The target is a DUF4258 domain-containing protein from Paenibacillus, and the binder is a nanobody, a single antibody domain that reaches its target through three loops, CDR1 to CDR3. These outcomes come from computer-predicted structures and a computed judgement of their interfaces, not from laboratory measurement. Whether any of these designs really binds is unknown.

Target sequence: MTHEPLSTDTLLTLIPQLALQGNIILSSHAEQRLTQPDRNFTFERLQFILKHPMNITPEWDDERKVYKYKVKGFNKRHAVVSLIISNTYIKVVTVF

Starting nanobody: QVQLVESGGGLVQSGDSLRLSCTASGRTLSRYVMGWYRQAPGKRRELVADIGVLGVTFYADSVKGRFTISRDNTKDTVYLQMNSLKPEDTAVYYCNAKRAFRSDEYWGKGTQVTVSS

The predicted pose of the binder on its target:
Amino acid sequence: MTHEPLSTDTLLTLIPQLALQGNIILSSHAEQRLTQPDRNFTFERLQFILKHPMNITPEWDDERKVYKYKVKGFNKRHAVVSLIISNTYIKVVTVF
Amino acid sequence: QVQLVESGGGLVQSGDSLRLSCTASGRTLSRYVMGWYRQAPGKRRELVADIGVLGVTFYADSVKGRFTISRDNTKDTVYLQMNSLKPEDTAVYYCNAKRAFRSDEYWGKGTQVTVSS
Repeated sequence: MTHEPLSTDTLLTLIPQLALQGNIILSSHAEQRLTQPDRNFTFERLQFILKHPMNITPEWDDERKVYKYKVKGFNKRHAVVSLIISNTYIKVVTVF
Repeated sequence: QVQLVESGGGLVQSGDSLRLSCTASGRTLSRYVMGWYRQAPGKRRELVADIGVLGVTFYADSVKGRFTISRDNTKDTVYLQMNSLKPEDTAVYYCNAKRAFRSDEYWGKGTQVTVSS
């Protein structure tokens, strides 16, 4: 069942389920951004966005040969999370 | 900081069972997404099964119904029970650990499984 890109309906169900289970993996880049002292993007904000995704746009990643998913949260300041999604975890590639 | 050691591989006949173990040292596995991957000669490494922090599992179609992944966090060990083995299951099997909410990823050295017809 590895149909890509995953549909919005599938993602709206799967992303919150994986986030609630704590199956969130970070890229080195995302971890660095979330732990920098001068960043206003926190782990709490990341988890909120993943538990309450508002807008999901698929984007092909030619370097990794997979689809990424750009997820926007409720916050109108455009907090954006770029994800790679597997059946058992979410990999956070970038946070804005 | 985490070392993963696989065991339980070997040479078996088609239809046999094997149980692979992956034991961690250095850190407890309770906050890790654990996985078994395999690589046959001339092929790319592929996911066999993985198991999330709270125990949700996934299996590749080629092993579904025959293989079972499980974890025992009290022993910092992840298992792969492999039943009804086939020659196409022949590969080096690798344990993988991904730390939740971090970027840390660790691989074992692998254990050989050879299934003769």

Residues are numbered sequentially along each chain as shown, not by an antibody numbering scheme.

In the starting model, CDR3 does much of the work. The backbones of the binder's Phe101 and Arg102 hydrogen-bond with those of the target's Ile24 and Leu26, and the Phe101 side chain rests against Gly22, Ile24 and Gln47. Ser103 bonds to the target's Glu31 through both its backbone and its side chain, while Asp104 sits close to that same glutamate, one negative charge near another. Lys98 lies against Ile25 and Tyr89. CDR1 adds Val33, also against Tyr89. CDR2 covers the other side: Asp50 hydrogen-bonds to Thr88, Val53 bonds to Asn23 through its backbone, Leu54 and Val56 touch Gln21, and Phe58 touches Asn87.

Each candidate below changes the parent sequence, meaning the best design so far.

## Candidate 1: F58E + R102N

The first candidate changed both ends of the interface. In CDR2, Phe58 had rested against the target's Asn87. In CDR3, Arg102 had lain against Glu31 while its backbone bonded with Leu26.

The pair ranked far lower than the starting design, which remained the parent sequence. Yet Glu58 was modelled with hydrogen bonds to Thr88 and the backbone of Asn87, and Asn102 with one to Glu31. Val56 lost its contact with Gln21. One possible reason is that a full negative charge suits position 58 poorly, even when it finds partners.

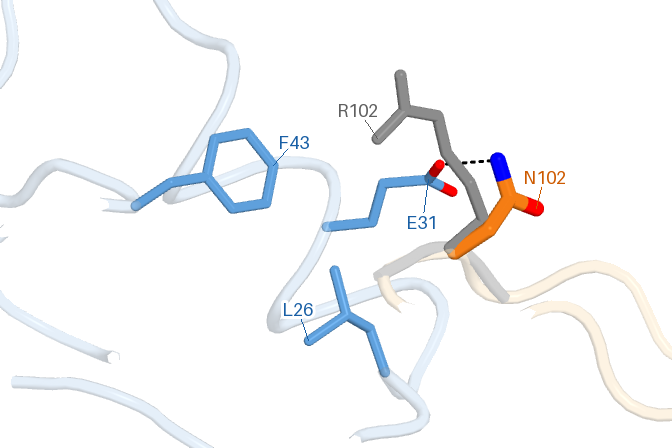
Close-up of R102N near the target's Leu26, Glu31 and Phe43, with the old side chain in gray, the new one in orange and the target in blue. Throughout, dashed lines are the polar contacts of just the one model drawn; a bond that most other predictions lack is treated as absent in the text.

## Candidate 2: F58L + R102K

Here the same two positions took milder replacements: Leu for Phe58 beside Asn87, and Lys for Arg102 beside Glu31.

Computed binding went down sharply, and the parent sequence stayed in place. Leu58 still touched Asn87, and Lys102 kept the backbone bond with Leu26 while forming a salt bridge with Glu31. The contacts look sound, so they don't explain the drop. Leucine does lack phenylalanine's aromatic ring, which may matter here.

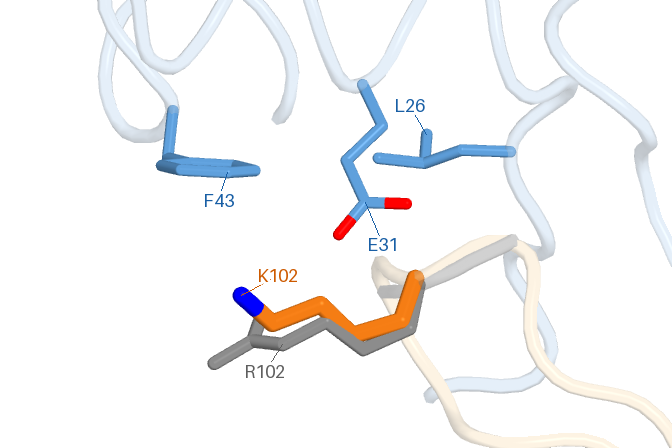
Close-up of R102K beside the target's Leu26, Glu31 and Phe43.

## Candidate 3: F58L + F101Y + R102E

F58L returned, now with two CDR3 mutations. Phe101 had filled a patch made by the target's Gly22, Ile24 and Gln47, and Arg102 had sat against Glu31.

This combination was strongly disfavored by the calculation, so the parent sequence was unchanged. The model could not place any of the three new residues with confidence, leaving no contacts to interpret. The likeliest problem is R102E, which swaps a positive charge for a negative one next to the target's own glutamate.

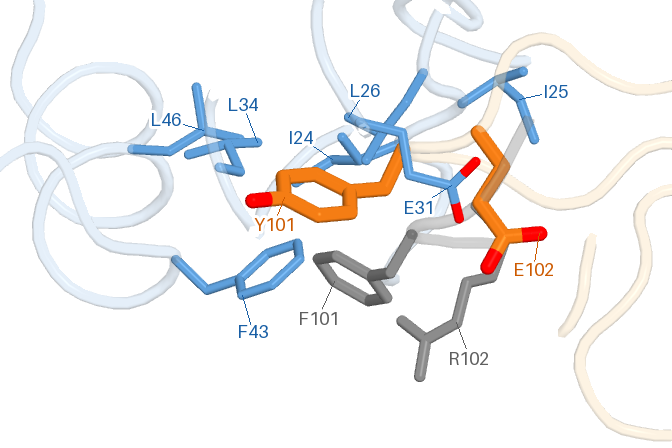
Close-up of F101Y and R102E, laid onto the earlier design's pose, with the target's Ile24, Ile25, Leu26, Glu31, Leu34, Phe43 and Leu46.

## Candidate 4: D50T + F58L

Both mutations fell in CDR2. Asp50 had hydrogen-bonded to the target's Thr88, and Phe58 had rested against Asn87.

By the model, this version was much less likely to bind, and it was not carried forward. Thr50 kept the bond to Thr88, and Leu58 touched Thr88 as well as Asn87. On contacts alone, nothing obvious was lost, so the cause stays open.

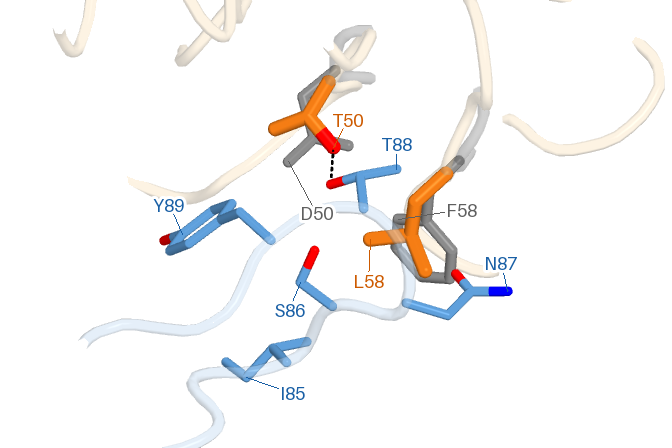
Close-up of F58L and D50T near the target's Ile85, Ser86, Asn87, Thr88 and Tyr89.

## Candidate 5: V33I + K98P + R99Y

Val33 in CDR1 and Lys98 in CDR3 both lay against the target's Tyr89, with Lys98 also reaching Ile25. Arg99 only grazed Ile24 and Ile25.

The trio was predicted to be badly damaging, and the parent sequence held. None of the new side chains had a trustworthy position. Proline is a plausible culprit, since it stiffens the backbone and gives up lysine's long, charged side chain.

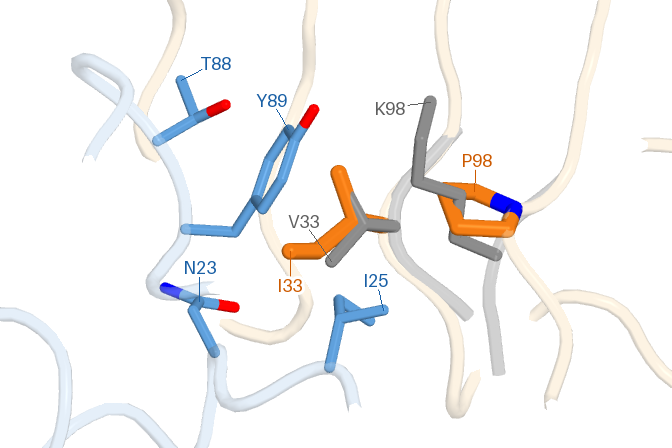
Close-up of V33I and K98P, laid onto the earlier design's pose, with the target's Asn23, Ile25, Thr88 and Tyr89.

## Candidate 6: V56A + S103T

Val56 in CDR2 had touched the target's Gln21. Ser103 in CDR3 had nestled against Ser27, Ser28 and Glu31, bonding to the glutamate.

The candidate ranked far below the parent sequence, which was kept. Neither replacement was placed confidently. Both changes are small on paper, but threonine is bulkier than serine, and the space around residue 103 may be tight.

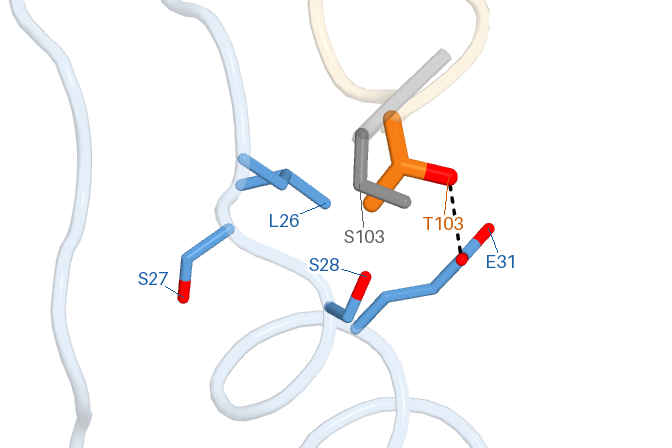
Close-up of S103T near the target's Leu26, Ser27, Ser28 and Glu31.

## Candidate 7: K98F + R99Y

Two neighboring positive residues in CDR3 became aromatic. Lys98 had lain against the target's Ile25 and Tyr89, while Arg99 had skimmed Ile24 and Ile25.

Computed binding fell steeply, leaving the parent sequence as it was. The new aromatic residues had no reliable placement. The swap removed two positive charges, and that loss may have cost more than the added rings could return.

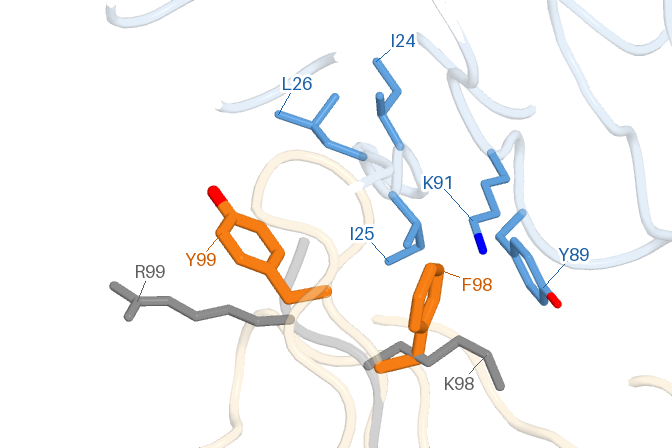
Close-up of K98F and R99Y, laid onto the earlier design's pose, with the target's Ile24, Ile25, Leu26, Tyr89 and Lys91.

## Candidate 8: K98L + S103L

Lys98 was changed again, this time to leucine, as was Ser103, the residue bonded to the target's Glu31.

The calculation strongly disfavored the pair, and the next candidate started from the same parent. No dependable contacts emerged for either leucine. A likely reason is that a large, oily side chain at 103 sits poorly beside a charged glutamate and two serines.

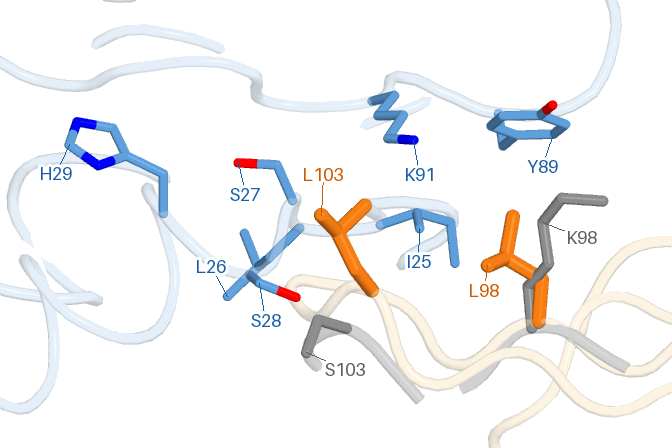
Close-up of S103L and K98L, laid onto the earlier design's pose, with the target's Ile25, Leu26, Ser27, Ser28, His29, Tyr89 and Lys91.

## Candidate 9: D50S + T57L + R102K

Asp50 had bonded to the target's Thr88, Thr57 had just reached that same residue, and Arg102 had rested against Glu31.

This candidate ranked lower, a plain loss rather than a collapse, and the parent sequence stood. Ser50 kept its bond to Thr88, Lys102 formed a salt bridge with Glu31, and Val56 came into contact with Thr88. Leu57 gained nothing beyond Thr57's light touch. The contacts do not account for the drop, but they do show that an added salt bridge need not raise the prediction.

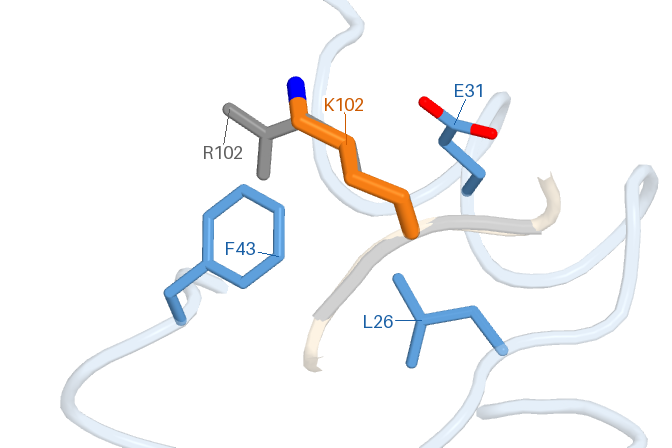
Close-up of R102K, from the candidate with D50S and T57L, beside the target's Leu26, Glu31 and Phe43.

## Candidate 10: D50T + R102H

D50T came back without F58L, paired with histidine in place of Arg102 beside the target's Glu31.

The two mutations together were predicted to be tolerated, ranking about level with the parent sequence, which was retained. Thr50 held its bond to Thr88. His102 kept the backbone bond with Leu26 and hydrogen-bonded to Glu31, while Val33 moved into contact with Asn23. Polar side chains at both positions probably replaced most of what was removed.

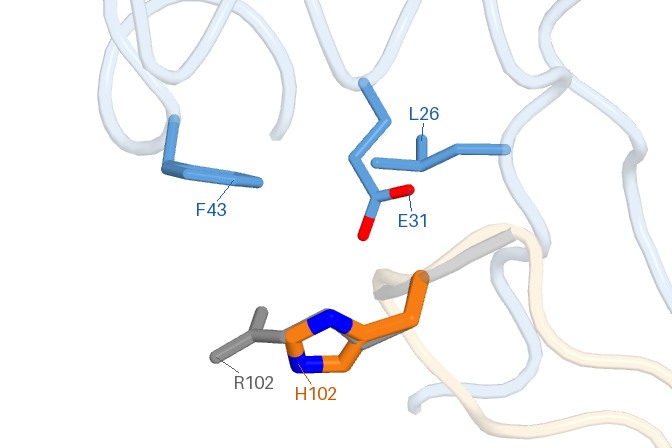
Close-up of R102H beside the target's Leu26, Glu31 and Phe43.

## Candidate 11: F101G + S103A

These mutations trimmed CDR3. Phe101 had covered the target's Gly22, Ile24 and Gln47, and the Ser103 side chain had bonded to Glu31.

Despite the missing side chains, the model saw little difference, and the parent sequence was kept. Gly101 preserved the backbone bond with Ile24, Ala103 preserved its own backbone bond to Glu31, and Val56 reached Thr88. Those surviving backbone bonds may explain why the trimmed loop held its rank.

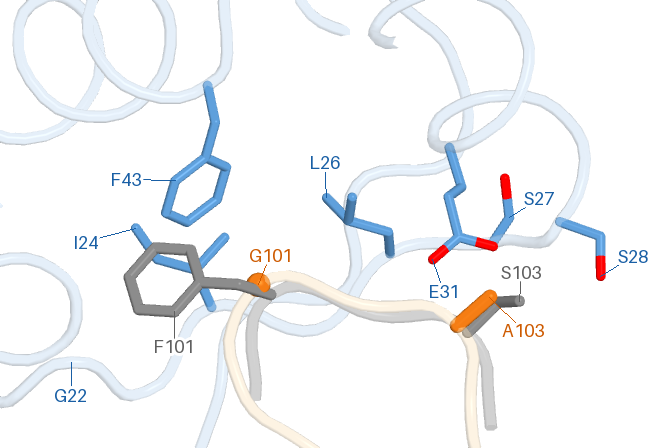
Close-up of S103A and F101G with the target's Gly22, Ile24, Leu26, Ser27, Ser28, Glu31 and Phe43.

## Candidate 12: G52H + T57Y + R102M

Gly52 and Thr57 in CDR2 had only light contact with the target's Asn23 and Thr88. Arg102 had sat against Glu31.

Enlarging the first two and making the third oily was predicted to be severely damaging, so none of it was carried forward. No new side chain settled convincingly. Methionine offers neither charge nor a good hydrogen bond to Glu31, which may be part of the trouble.

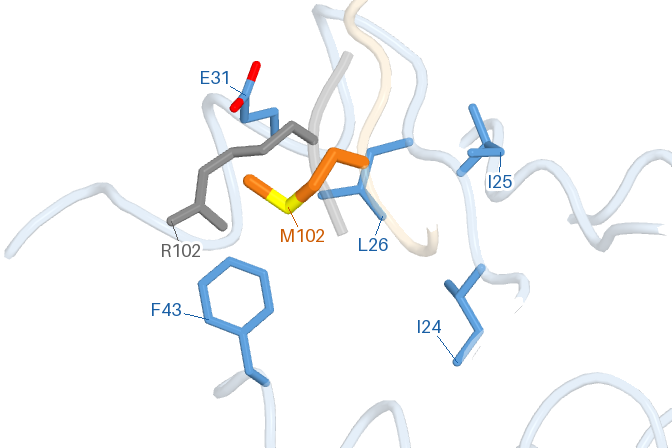
Close-up of R102M, laid onto the earlier design's pose, with the target's Ile24, Ile25, Leu26, Glu31 and Phe43.

## Candidate 13: F58Y + R99F

Position 58 kept its aromatic ring and gained a hydroxyl, still facing the target's Asn87. Arg99, which had grazed Ile24 and Ile25, became phenylalanine.

Computed binding went down, though less drastically than in many earlier attempts, and the parent sequence survived. Tyr58 still touched Asn87 but formed no new bond, and Phe99 brushed only Ile25. Losing the positive charge at 99 is one possible reason.

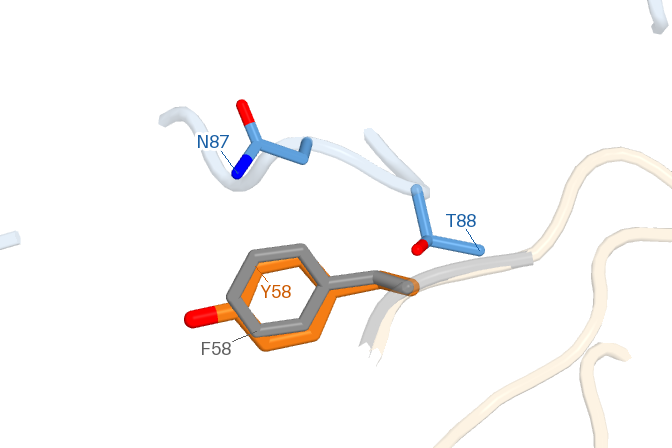
Close-up of F58Y near the target's Asn87 and Thr88.

## Candidate 14: A100T + R102S

Ala100 in CDR3 had lightly touched the target's Gly22, Ile24 and Ile25. Arg102 again gave up its place beside Glu31, this time to serine.

The pair was predicted to be advantageous, and both mutations entered a new parent sequence. Thr100 extended its light contact to Asn23. Ser102 kept the backbone bond with Leu26 and hydrogen-bonded to Glu31. Around them, Val56 exchanged Gln21 for Thr88, Ser103 let go of Ser27, and Asp104 was no longer crowding Glu31. A small, uncharged polar residue may simply suit position 102, though the two mutations were not tested apart.

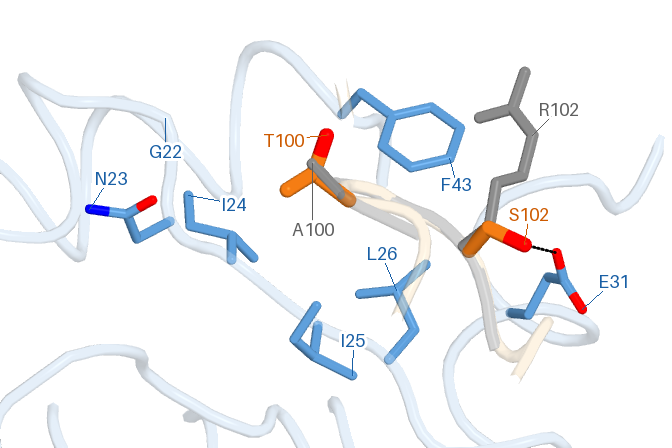
Close-up of R102S and A100T with the target's Gly22, Asn23, Ile24, Ile25, Leu26, Glu31 and Phe43.

## Candidate 15: V33A + T100P

Working from the new parent, this candidate shortened Val33, which lay against the target's Tyr89, and replaced the freshly added Thr100 with proline.

It ranked far lower, so Val33 and Thr100 both stayed. The model gave neither new residue a confident position. Alanine offers less oily surface to Tyr89, and proline limits how the loop can bend; either could be responsible.

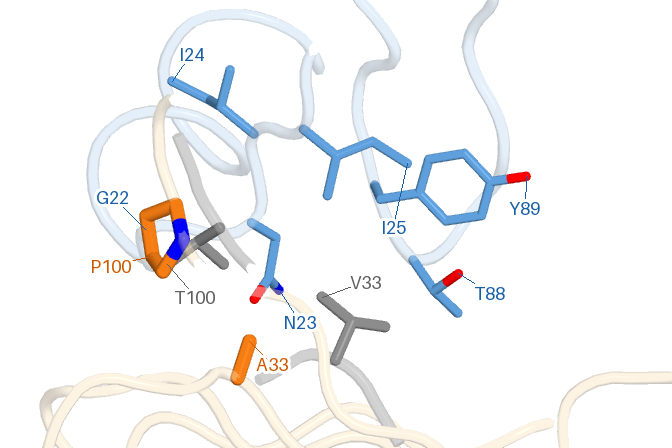
Close-up of V33A and T100P with the target's Gly22, Asn23, Ile24, Ile25, Thr88 and Tyr89.

## Candidate 16: V56L + F101Y

Val56 now rested against the target's Thr88, and Phe101 against Gly22, Ile24, Phe43 and Gln47.

The calculation neither favored nor disfavored the change to any real degree, and the parent sequence was kept. Leu56 spread thin contact over several residues, among them Leu18, Gln21 and Asn87. Tyr101 held its backbone bond with Ile24 and added a hydrogen bond to Gln47, but it left Gly22, and Asp104 drifted back toward Glu31. The gains and losses may have canceled out.

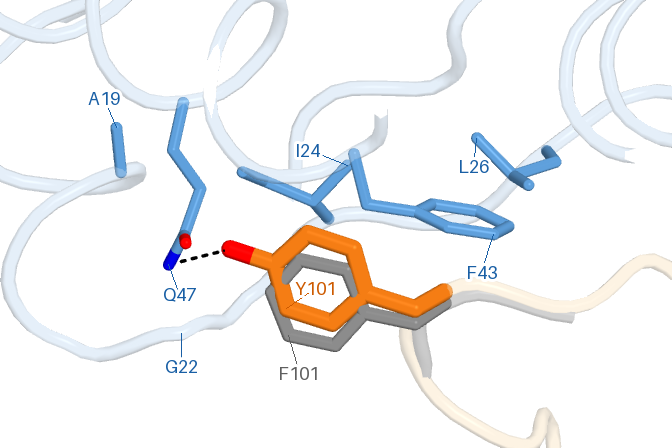
Close-up of F101Y, from the candidate with V56L, near the target's Ala19, Gly22, Ile24, Leu26, Phe43 and Gln47.

## Candidate 17: V53L + F58N + F101Y

F101Y appeared again, now with two CDR2 mutations. Val53 had bonded to the target's Asn23 through its backbone, and Phe58 had touched Asn87.

This version ranked higher, and all three mutations were adopted. Leu53 kept the backbone bond and also rested against Gly22 and Asn23. Asn58 stayed on Asn87 while its backbone bonded to Thr88. Tyr101 kept the contacts of Phe101 and added a hydrogen bond to Gln47. Broader oily contact at 53 and new polar contacts at 58 and 101 probably worked together, and nothing here separates their shares.

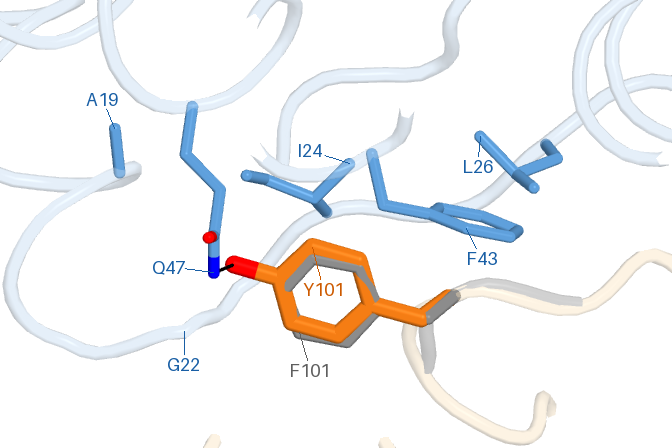
Close-up of F101Y, from the candidate with V53L and F58N, near the target's Ala19, Gly22, Ile24, Leu26, Phe43 and Gln47.

## The best design and what this target wants

The last candidate was the best overall, ranking far above the starting design. It carries V53L, F58N, A100T, F101Y and R102S.

Final nanobody: QVQLVESGGGLVQSGDSLRLSCTASGRTLSRYVMGWYRQAPGKRRELVADIGLLGVTNYADSVKGRFTISRDNTKDTVYLQMNSLKPEDTAVYYCNAKRTYSSDEYWGKGTQVTVSS

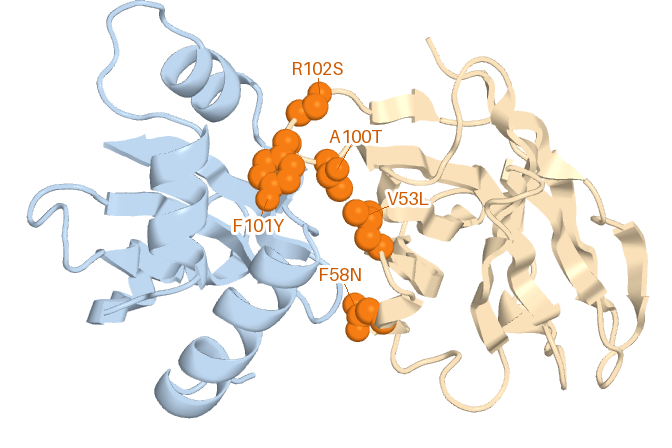
The whole final complex, with the target in pale blue, the binder in pale orange and the side chains that differ from the start as orange spheres.

The predictions favor a CDR3 that bonds through its backbone to the target's Ile24, Leu26 and Glu31. Position 101 can fill the patch around Gly22, Ile24, Phe43 and Gln47 with an aromatic residue. Tyrosine adds a bond to Gln47, but its benefit appeared only alongside other mutations, and even glycine was tolerated in one pairing.

Position 102, near Glu31, did best with serine, and histidine was tolerated. Glutamate and methionine appeared only in candidates that fell far, and lysine's salt bridge never came with a gain. Serine's own bond to Glu31 is absent from the final model, so its small size may matter as much as its polarity. At 103, serine or alanine held up, while candidates with threonine or leucine dropped sharply.

Lys98 is best left alone: proline, phenylalanine and leucine all came with large losses, though never as single changes. The same caution covers Val33, which meets Tyr89, and Arg99.

In CDR2, the predictions favor a polar residue at 50 to bond Thr88, an oily one at 53 over Gly22 and Asn23, and asparagine at 58 beside Asn87 and Thr88. Leucine and glutamate at 58 appeared only in candidates that fell far. Above all, avoid adding negative charge near Glu31, bulk at 103 or proline in CDR3. Since most mutations were tried in company, these are leads to test one at a time, not settled rules.